Editing a nanobody against an Arabidopsis rhodanese-like protein

The target is rhodanese-like domain-containing protein 15, a chloroplast protein from Arabidopsis thaliana. The sequence used here may cover just one domain: AVKIPTSVPVRVARELAQAGYRYLDVRTPDEFSIGHPTRAINVPYMYRVGSGMVKNPSFLRQVSSHFRKHDEIIIGCESGQMSFMASTDLLTAGFTAITDIAGGYVAWTENELPVEE

The site takes in the N-terminal stretch of that sequence, two short strand segments, and neighbouring loops and helices. Much of it is hydrophobic.

The binder is a nanobody (VHH) that starts as: AVQLQASGGGFVQPGGSLRLSCAASGFTFSLLNVGWFRQAPGKEREFVSAILSFGGSTYYADSVKGRFTISRDNSKNTVYLQMNSLRAEDTATYYCAANRFYRAFDEDNVDYWGQGTQVTVSS

Here is the predicted structure of the unmutated complex.
Amino acid sequence: AVKIPTSVPVRVARELAQAGYRYLDVRTPDEFSIGHPTRAINVPYMYRVGSGMVKNPSFLRQVSSHFRKHDEIIIGCESGQMSFMASTDLLTAGFTAITDIAGGYVAWTENELPVEE
Amino acid sequence: AVQLQASGGGFVQPGGSLRLSCAASGFTFSLLNVGWFRQAPGKEREFVSAILSFGGSTYYADSVKGRFTISRDNSKNTVYLQMNSLRAEDTATYYCAANRFYRAFDEDNVDYWGQGTQVTVSS
Repeated sequence: AVKIPTSVPVRVARELAQAGYRYLDVRTPDEFSIGHPTRAINVPYMYRVGSGMVKNPSFLRQVSSHFRKHDEIIIGCESGQMSFMASTDLLTAGFTAITDIAGGYVAWTENELPVEE
Repeated sequence: AVQLQASGGGFVQPGGSLRLSCAASGFTFSLLNVGWFRQAPGKEREFVSAILSFGGSTYYADSVKGRFTISRDNSKNTVYLQMNSLRAEDTATYYCAANRFYRAFDEDNVDYWGQGTQVTVSS
């Protein structure tokens, strides 16, 4: 069966966060440590290895240690592309309430939404 | 309550074209993901195409990619499915389906189903 991740503008994502959606930040640990949305949980989808990137082989296990399958989750990456891939993996694994942020963390900061270090 | 009205079905020869329409009422249309499923006699209902609320991203089943085009006109609260190069295997009842913008679109997450419109492709 086809499962299509949904994507929303960052202002809609803020409203979802205010309604209790939790933020899953799939960026690298270095990106996360520089700044991330308030209360975000970091589970990298990819790791930087030298000049390249490799997939986190423990991604689903690590997400499952922080979130349950029915949790309402906002997923963000740096600019949008990687969160689509991560969302697809989570939907396939049985997560039911996944919402991607169009434009990722870049859009979040451009709209001056809350961040922390 | 959301109502979805599918129309535009009919009889067509192989290689022909049809355009289906799905008109929505009873909810803010721009906040709906909308798509099409189809069911041929004796077969399970299958995904055809979808267009998301935000960004207008479009998706197609492999069997129709390149032949079908989904679009939406929010000023008319309507989604269209342009079906070109029709084949006998496209014969089915086509159902318009919608869910709210914050859910992934799939058959198990459909909030609202329209009544079907029949498409028959036969020589």

All structures and binding effects described here are predictions, and none has been measured. Numbering runs sequentially along each chain and follows no antibody scheme.

In the starting model, binder F47, L52, Y59 and F105 gather around target I4, and binder D106 forms a salt bridge with target K3. Binder F54 and F101 cover the patch around target V8 and V12, while CDR3 makes backbone hydrogen bonds with target I4, T6 and T99. Each mutant is built on and compared with the reference, meaning the best design so far.

1. The edit is L to I at position 31, in CDR1, and computed binding goes down. The leucine has no consistent contact with the target, and the mutant cannot be placed on it reliably. Isoleucine branches closer to the backbone and might disturb the loop, but the contacts offer no explanation.

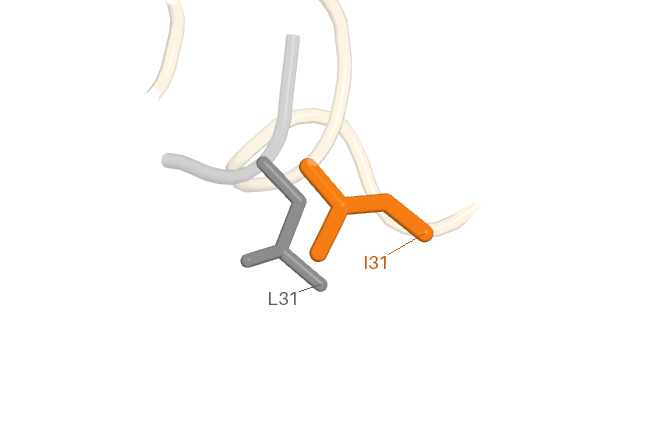
L to I at position 31, with the old side chain gray and the new one orange; target residues, blue in close-ups, are too distant to appear here. These views use one predicted model apiece and draw its polar contacts as dashes; the text goes by what most predictions agree on, which may be fewer bonds.

2. With N to T at position 109, in CDR3, the mutant is inferior by the score. The asparagine only grazes target T96, and the threonine version has no dependable binding geometry. Both side chains are small and polar, so the difference may lie in the loop shapes they prefer.

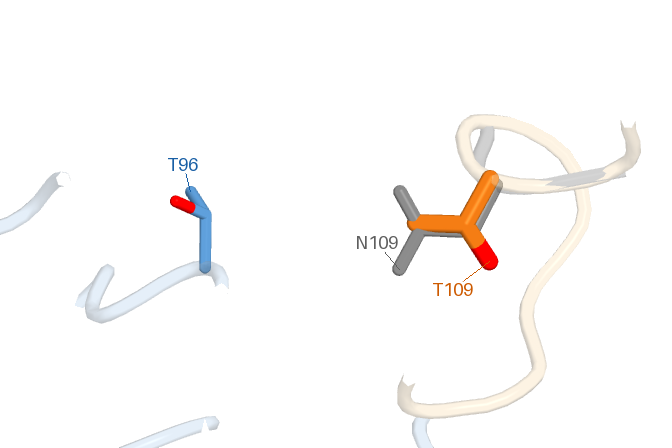
N to T at position 109, beside target T96.

3. This mutant pairs L to F at position 52, in CDR2, with Y to F at position 102, in CDR3. Computed binding drops. In the reference, binder L52 rests against target I4 and binder Y102 makes a backbone hydrogen bond to target T99. The mutant's placement is uncertain. A ring at 52 could crowd the cluster around I4, but its effect cannot be separated from the loss of the hydroxyl at 102.

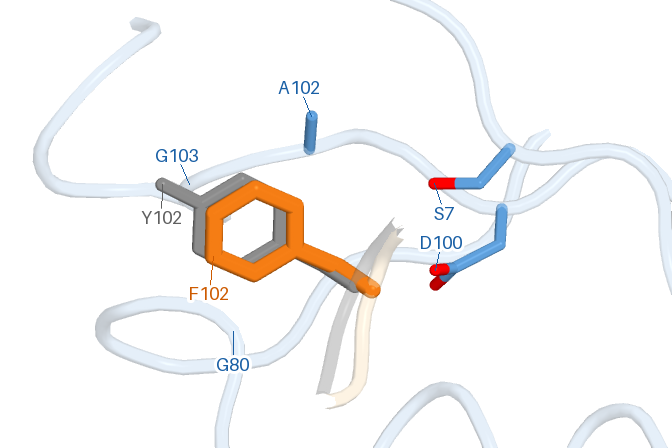
Y to F at position 102, with the old binder overlaid on the new pose, near target S7, G80, D100, A102 and G103.

4. Changing A to L at position 104, in CDR3, sends computed binding down. The alanine's methyl group sits against target L91, on a helix. The mutant gives no trustworthy complex to inspect, though a reasonable guess is that leucine is too bulky for the space.

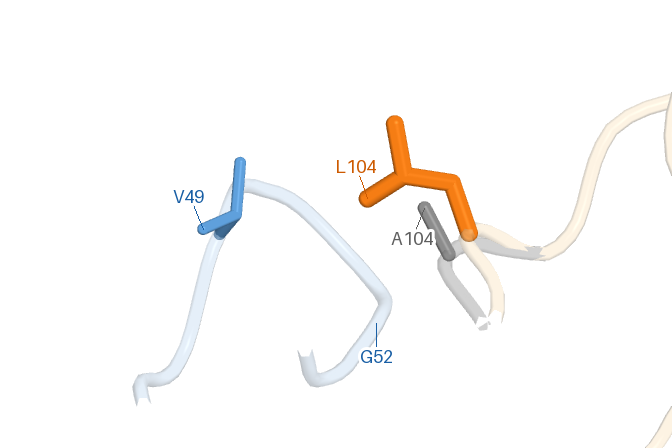
A to L at position 104, with the old binder overlaid on the new pose, near target V49 and G52.

5. Two CDR3 edits, Y to L at position 102 and D to S at position 106, leave computed binding about level. Binder L102 touches target L16 but lacks the backbone hydrogen bond to target T99. The serine still lies against target K3, although a neutral side chain cannot keep the salt bridge, and binder F101 loses contact with target V12. The new hydrophobic contact may offset these losses. The starting design remains the reference.

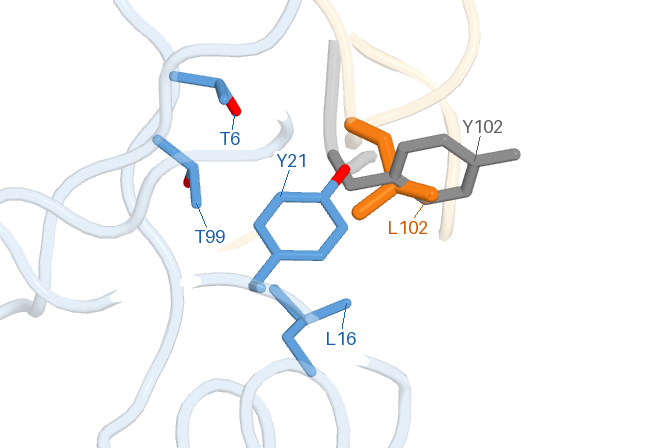
Y to L at position 102, among target T6, L16, Y21 and T99.

6. Next is F to Y at position 54, in CDR2, and computed binding goes up. The ring keeps target V8 and P9, gives up V12, and reaches target S7 and A102. Tyrosine plausibly suits this edge of the patch because it keeps an aromatic face while adding a polar tip. This mutant becomes the reference.

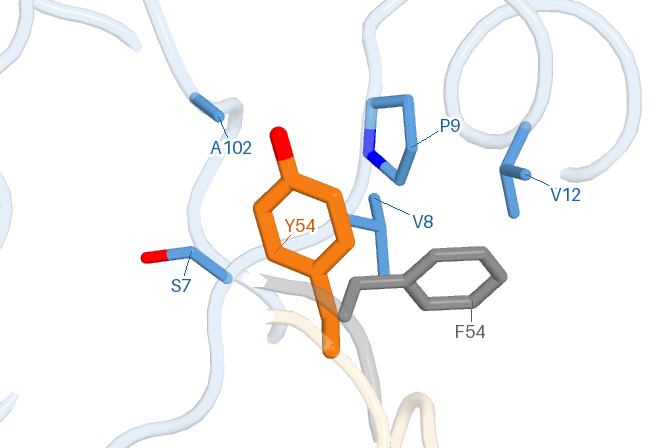
F to Y at position 54, with target S7, V8, P9, V12 and A102.

7. Combining S to R at position 57, in CDR2, with R to P at position 100, in CDR3, gives a mutant that is far inferior by the score. Neither original residue holds a lasting contact with the target, and the new complex is too uncertain to read. A long cationic side chain or a constrained backbone could each be disruptive, and this pair cannot tell them apart.

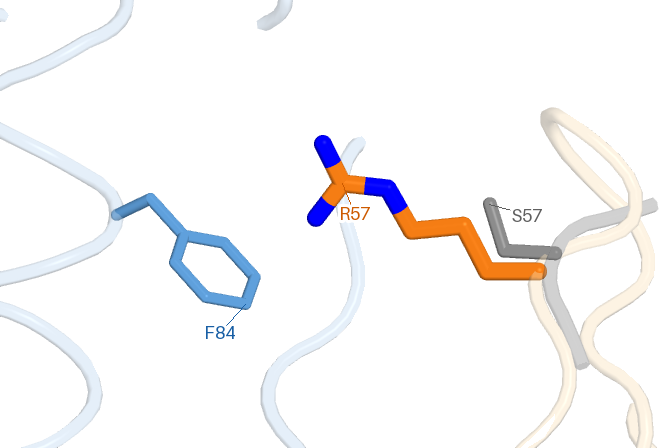
S to R at position 57, near target F84.

8. The edits are R to V at position 103 and N to L at position 109, both in CDR3. Computed binding falls steeply. Binder R103 brushes target T6, Y21, E72, T96 and A97, and binder N109 skims T96. No reliable arrangement emerges for the mutant. These lightly engaged positions may be partly exposed to water, where polar side chains would be more comfortable than hydrophobic ones.

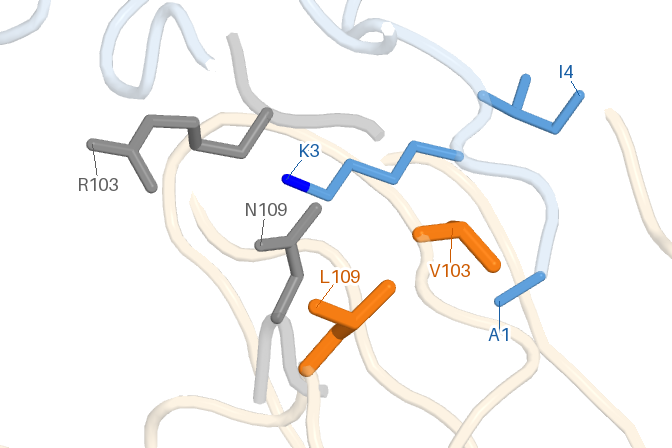
R to V at position 103 and N to L at position 109, with the old binder overlaid on the new pose, near target A1, K3 and I4.

9. With R to P at position 100 and V to L at position 110, both in CDR3, computed binding goes up sharply. Neither position steadily touches the target before or after. Elsewhere, binder F37 and F105 gain contact with target V2 and binder E107 with target A1, while binder L52 eases away from target I4. The edits may shape CDR3 to hold the target's N-terminus, though neither can be credited alone. The same proline appears in mutant 7, so that loss probably involves R57 or the particular pairing. Both edits join Y54 in the reference.

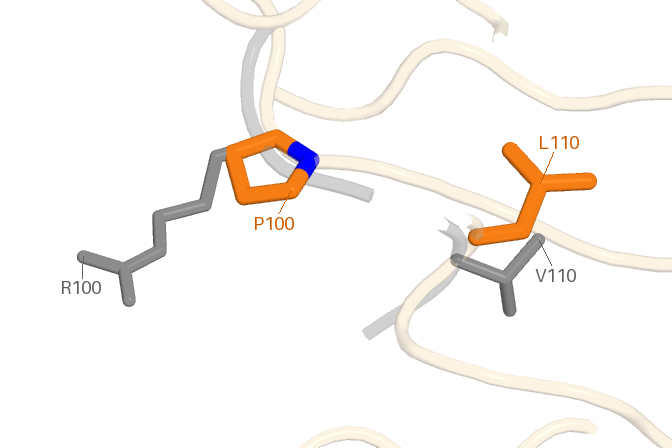
R to P at position 100 and V to L at position 110, with no target residue near enough to draw.

10. This mutant carries Y to I at position 54 and D to S at position 106, and it is far inferior by the score. Of the tyrosine's contacts, isoleucine keeps only target V8, and serine again touches target K3 without a salt bridge. Binder F105 and E107 lose their hold on the target's A1–V2 tip. New contacts from binder A104 to target P5 and binder N109 to the backbone of target T96 apparently do not compensate. Mutant 5 tolerates S106, which casts suspicion on the missing ring, but the backgrounds differ.

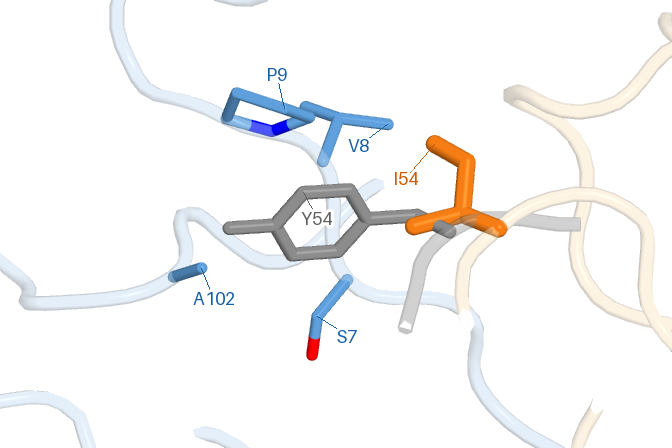
Y to I at position 54, with target S7, V8, P9 and A102.

11. After L to G at position 52, computed binding goes down a long way. The leucine makes only glancing contact with target I4, P5 and T6 in this reference, yet the glycine mutant has no credible docked position. Removing the side chain may leave a cavity or loosen CDR2, which also carries Y54.

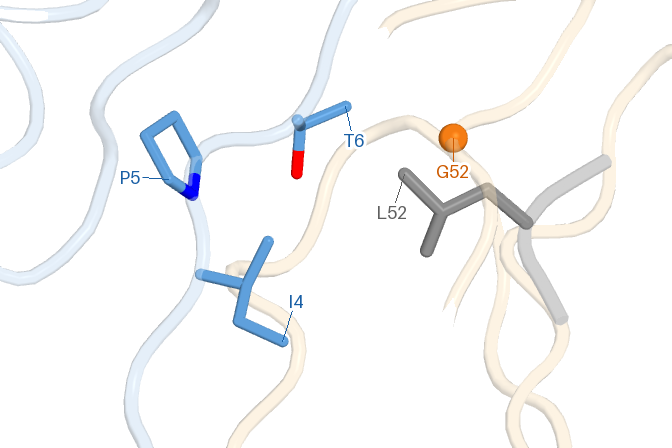
L to G at position 52, beside target I4, P5 and T6.

12. The edit Y to F at position 54 leaves computed binding essentially unchanged. Phenylalanine keeps target V8 and P9 but not S7 or A102. Binder L52 regains target I4 and binder Y59 meets target F84, while binder F105 loses target V2. Read alongside mutant 6, this suggests that the hydroxyl's value depends on the rest of the design. The reference keeps Y54.

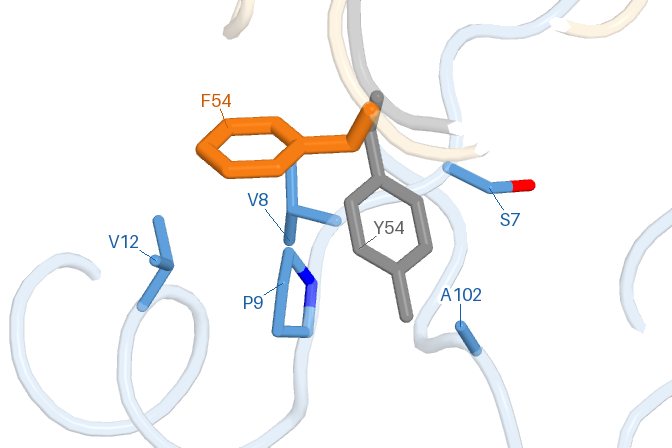
Y to F at position 54, with target S7, V8, P9, V12 and A102.

13. Making F to Y at position 101, in CDR3, yields a mutant inferior by the score. The ring still covers target V8 and V12 and adds L16, but the backbone hydrogen bonds from binder 101 to target T6 and binder Y102 to target T99 disappear. Binder Y54 trades target S7 and A102 for V12, and binder L52 settles against target I4 and T6. Accommodating a hydroxyl in this hydrophobic patch seems to shift the loop, at a cost the extra packing does not repay.

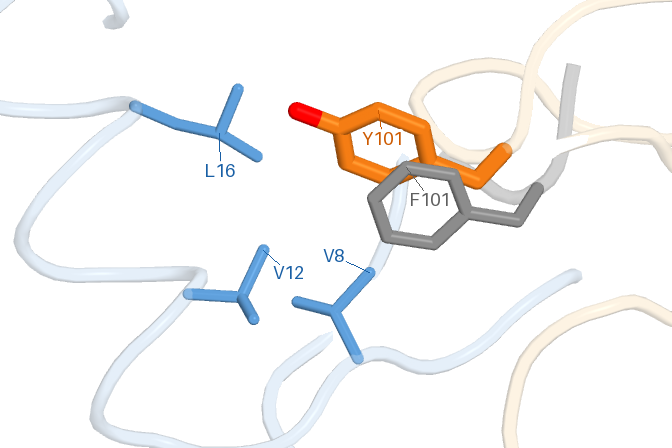
F to Y at position 101, with target V8, V12 and L16.

14. With N to V at position 99, in CDR3, computed binding rises. Neither side chain has a persistent target contact, although binder L52 regains its packing against target I4. Valine may steady the base of the loop, but the contacts do not establish that. The edit is kept.

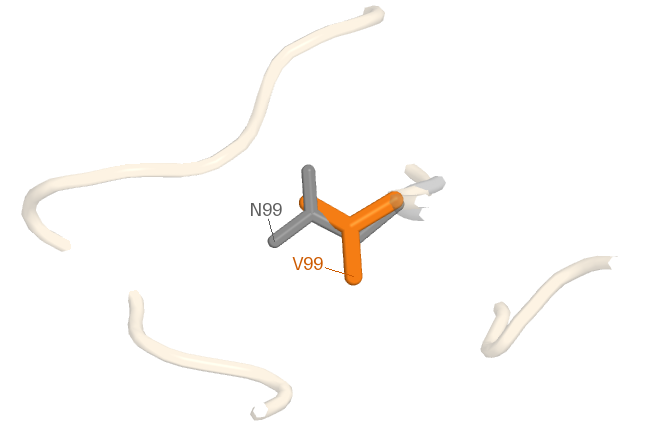
N to V at position 99, with no target residue near enough to draw.

Mutant 14 is the best design overall, far superior to the start by the score and with a confidently predicted interface. It carries F to Y at position 54, N to V at position 99, R to P at position 100 and V to L at position 110.

Its sequence is: AVQLQASGGGFVQPGGSLRLSCAASGFTFSLLNVGWFRQAPGKEREFVSAILSYGGSTYYADSVKGRFTISRDNSKNTVYLQMNSLRAEDTATYYCAAVPFYRAFDEDNLDYWGQGTQVTVSS

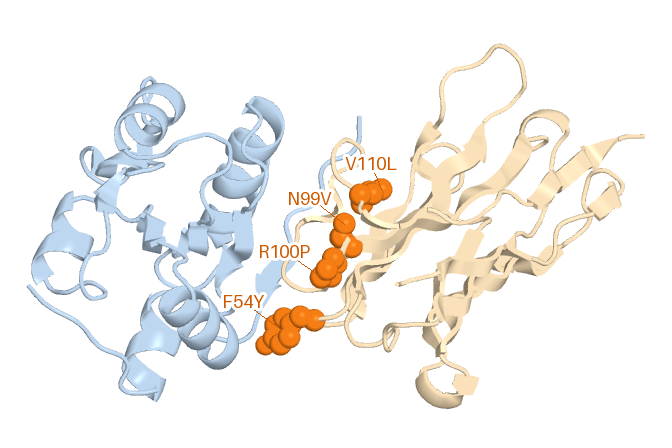
The whole final complex, with the target pale blue, the binder pale orange and the side chains that differ from the start as orange spheres.

The predictions favor a binder that grips the target's N-terminal stretch. Hydrophobic binder residues F37, F47, L52, Y59 and F105 surround target V2 and I4, while acidic D106 and D108 pair with target K3. Binder E107, F105, F101 and Y102 make backbone hydrogen bonds with target V2, I4, T6 and T99, respectively. The patch around target V8 is best served by an aromatic ring at binder position 54 and phenylalanine at 101. Binder V99 and the P100/L110 pair appear to help indirectly, perhaps by shaping CDR3.

On the binder, the predictions argue against glycine at 52, tyrosine at 101, leucine in place of the small A104, and making 103 and 109 hydrophobic together. Even isoleucine at 31 and threonine at 109 lower computed binding, so a position with little target contact is not necessarily free to change.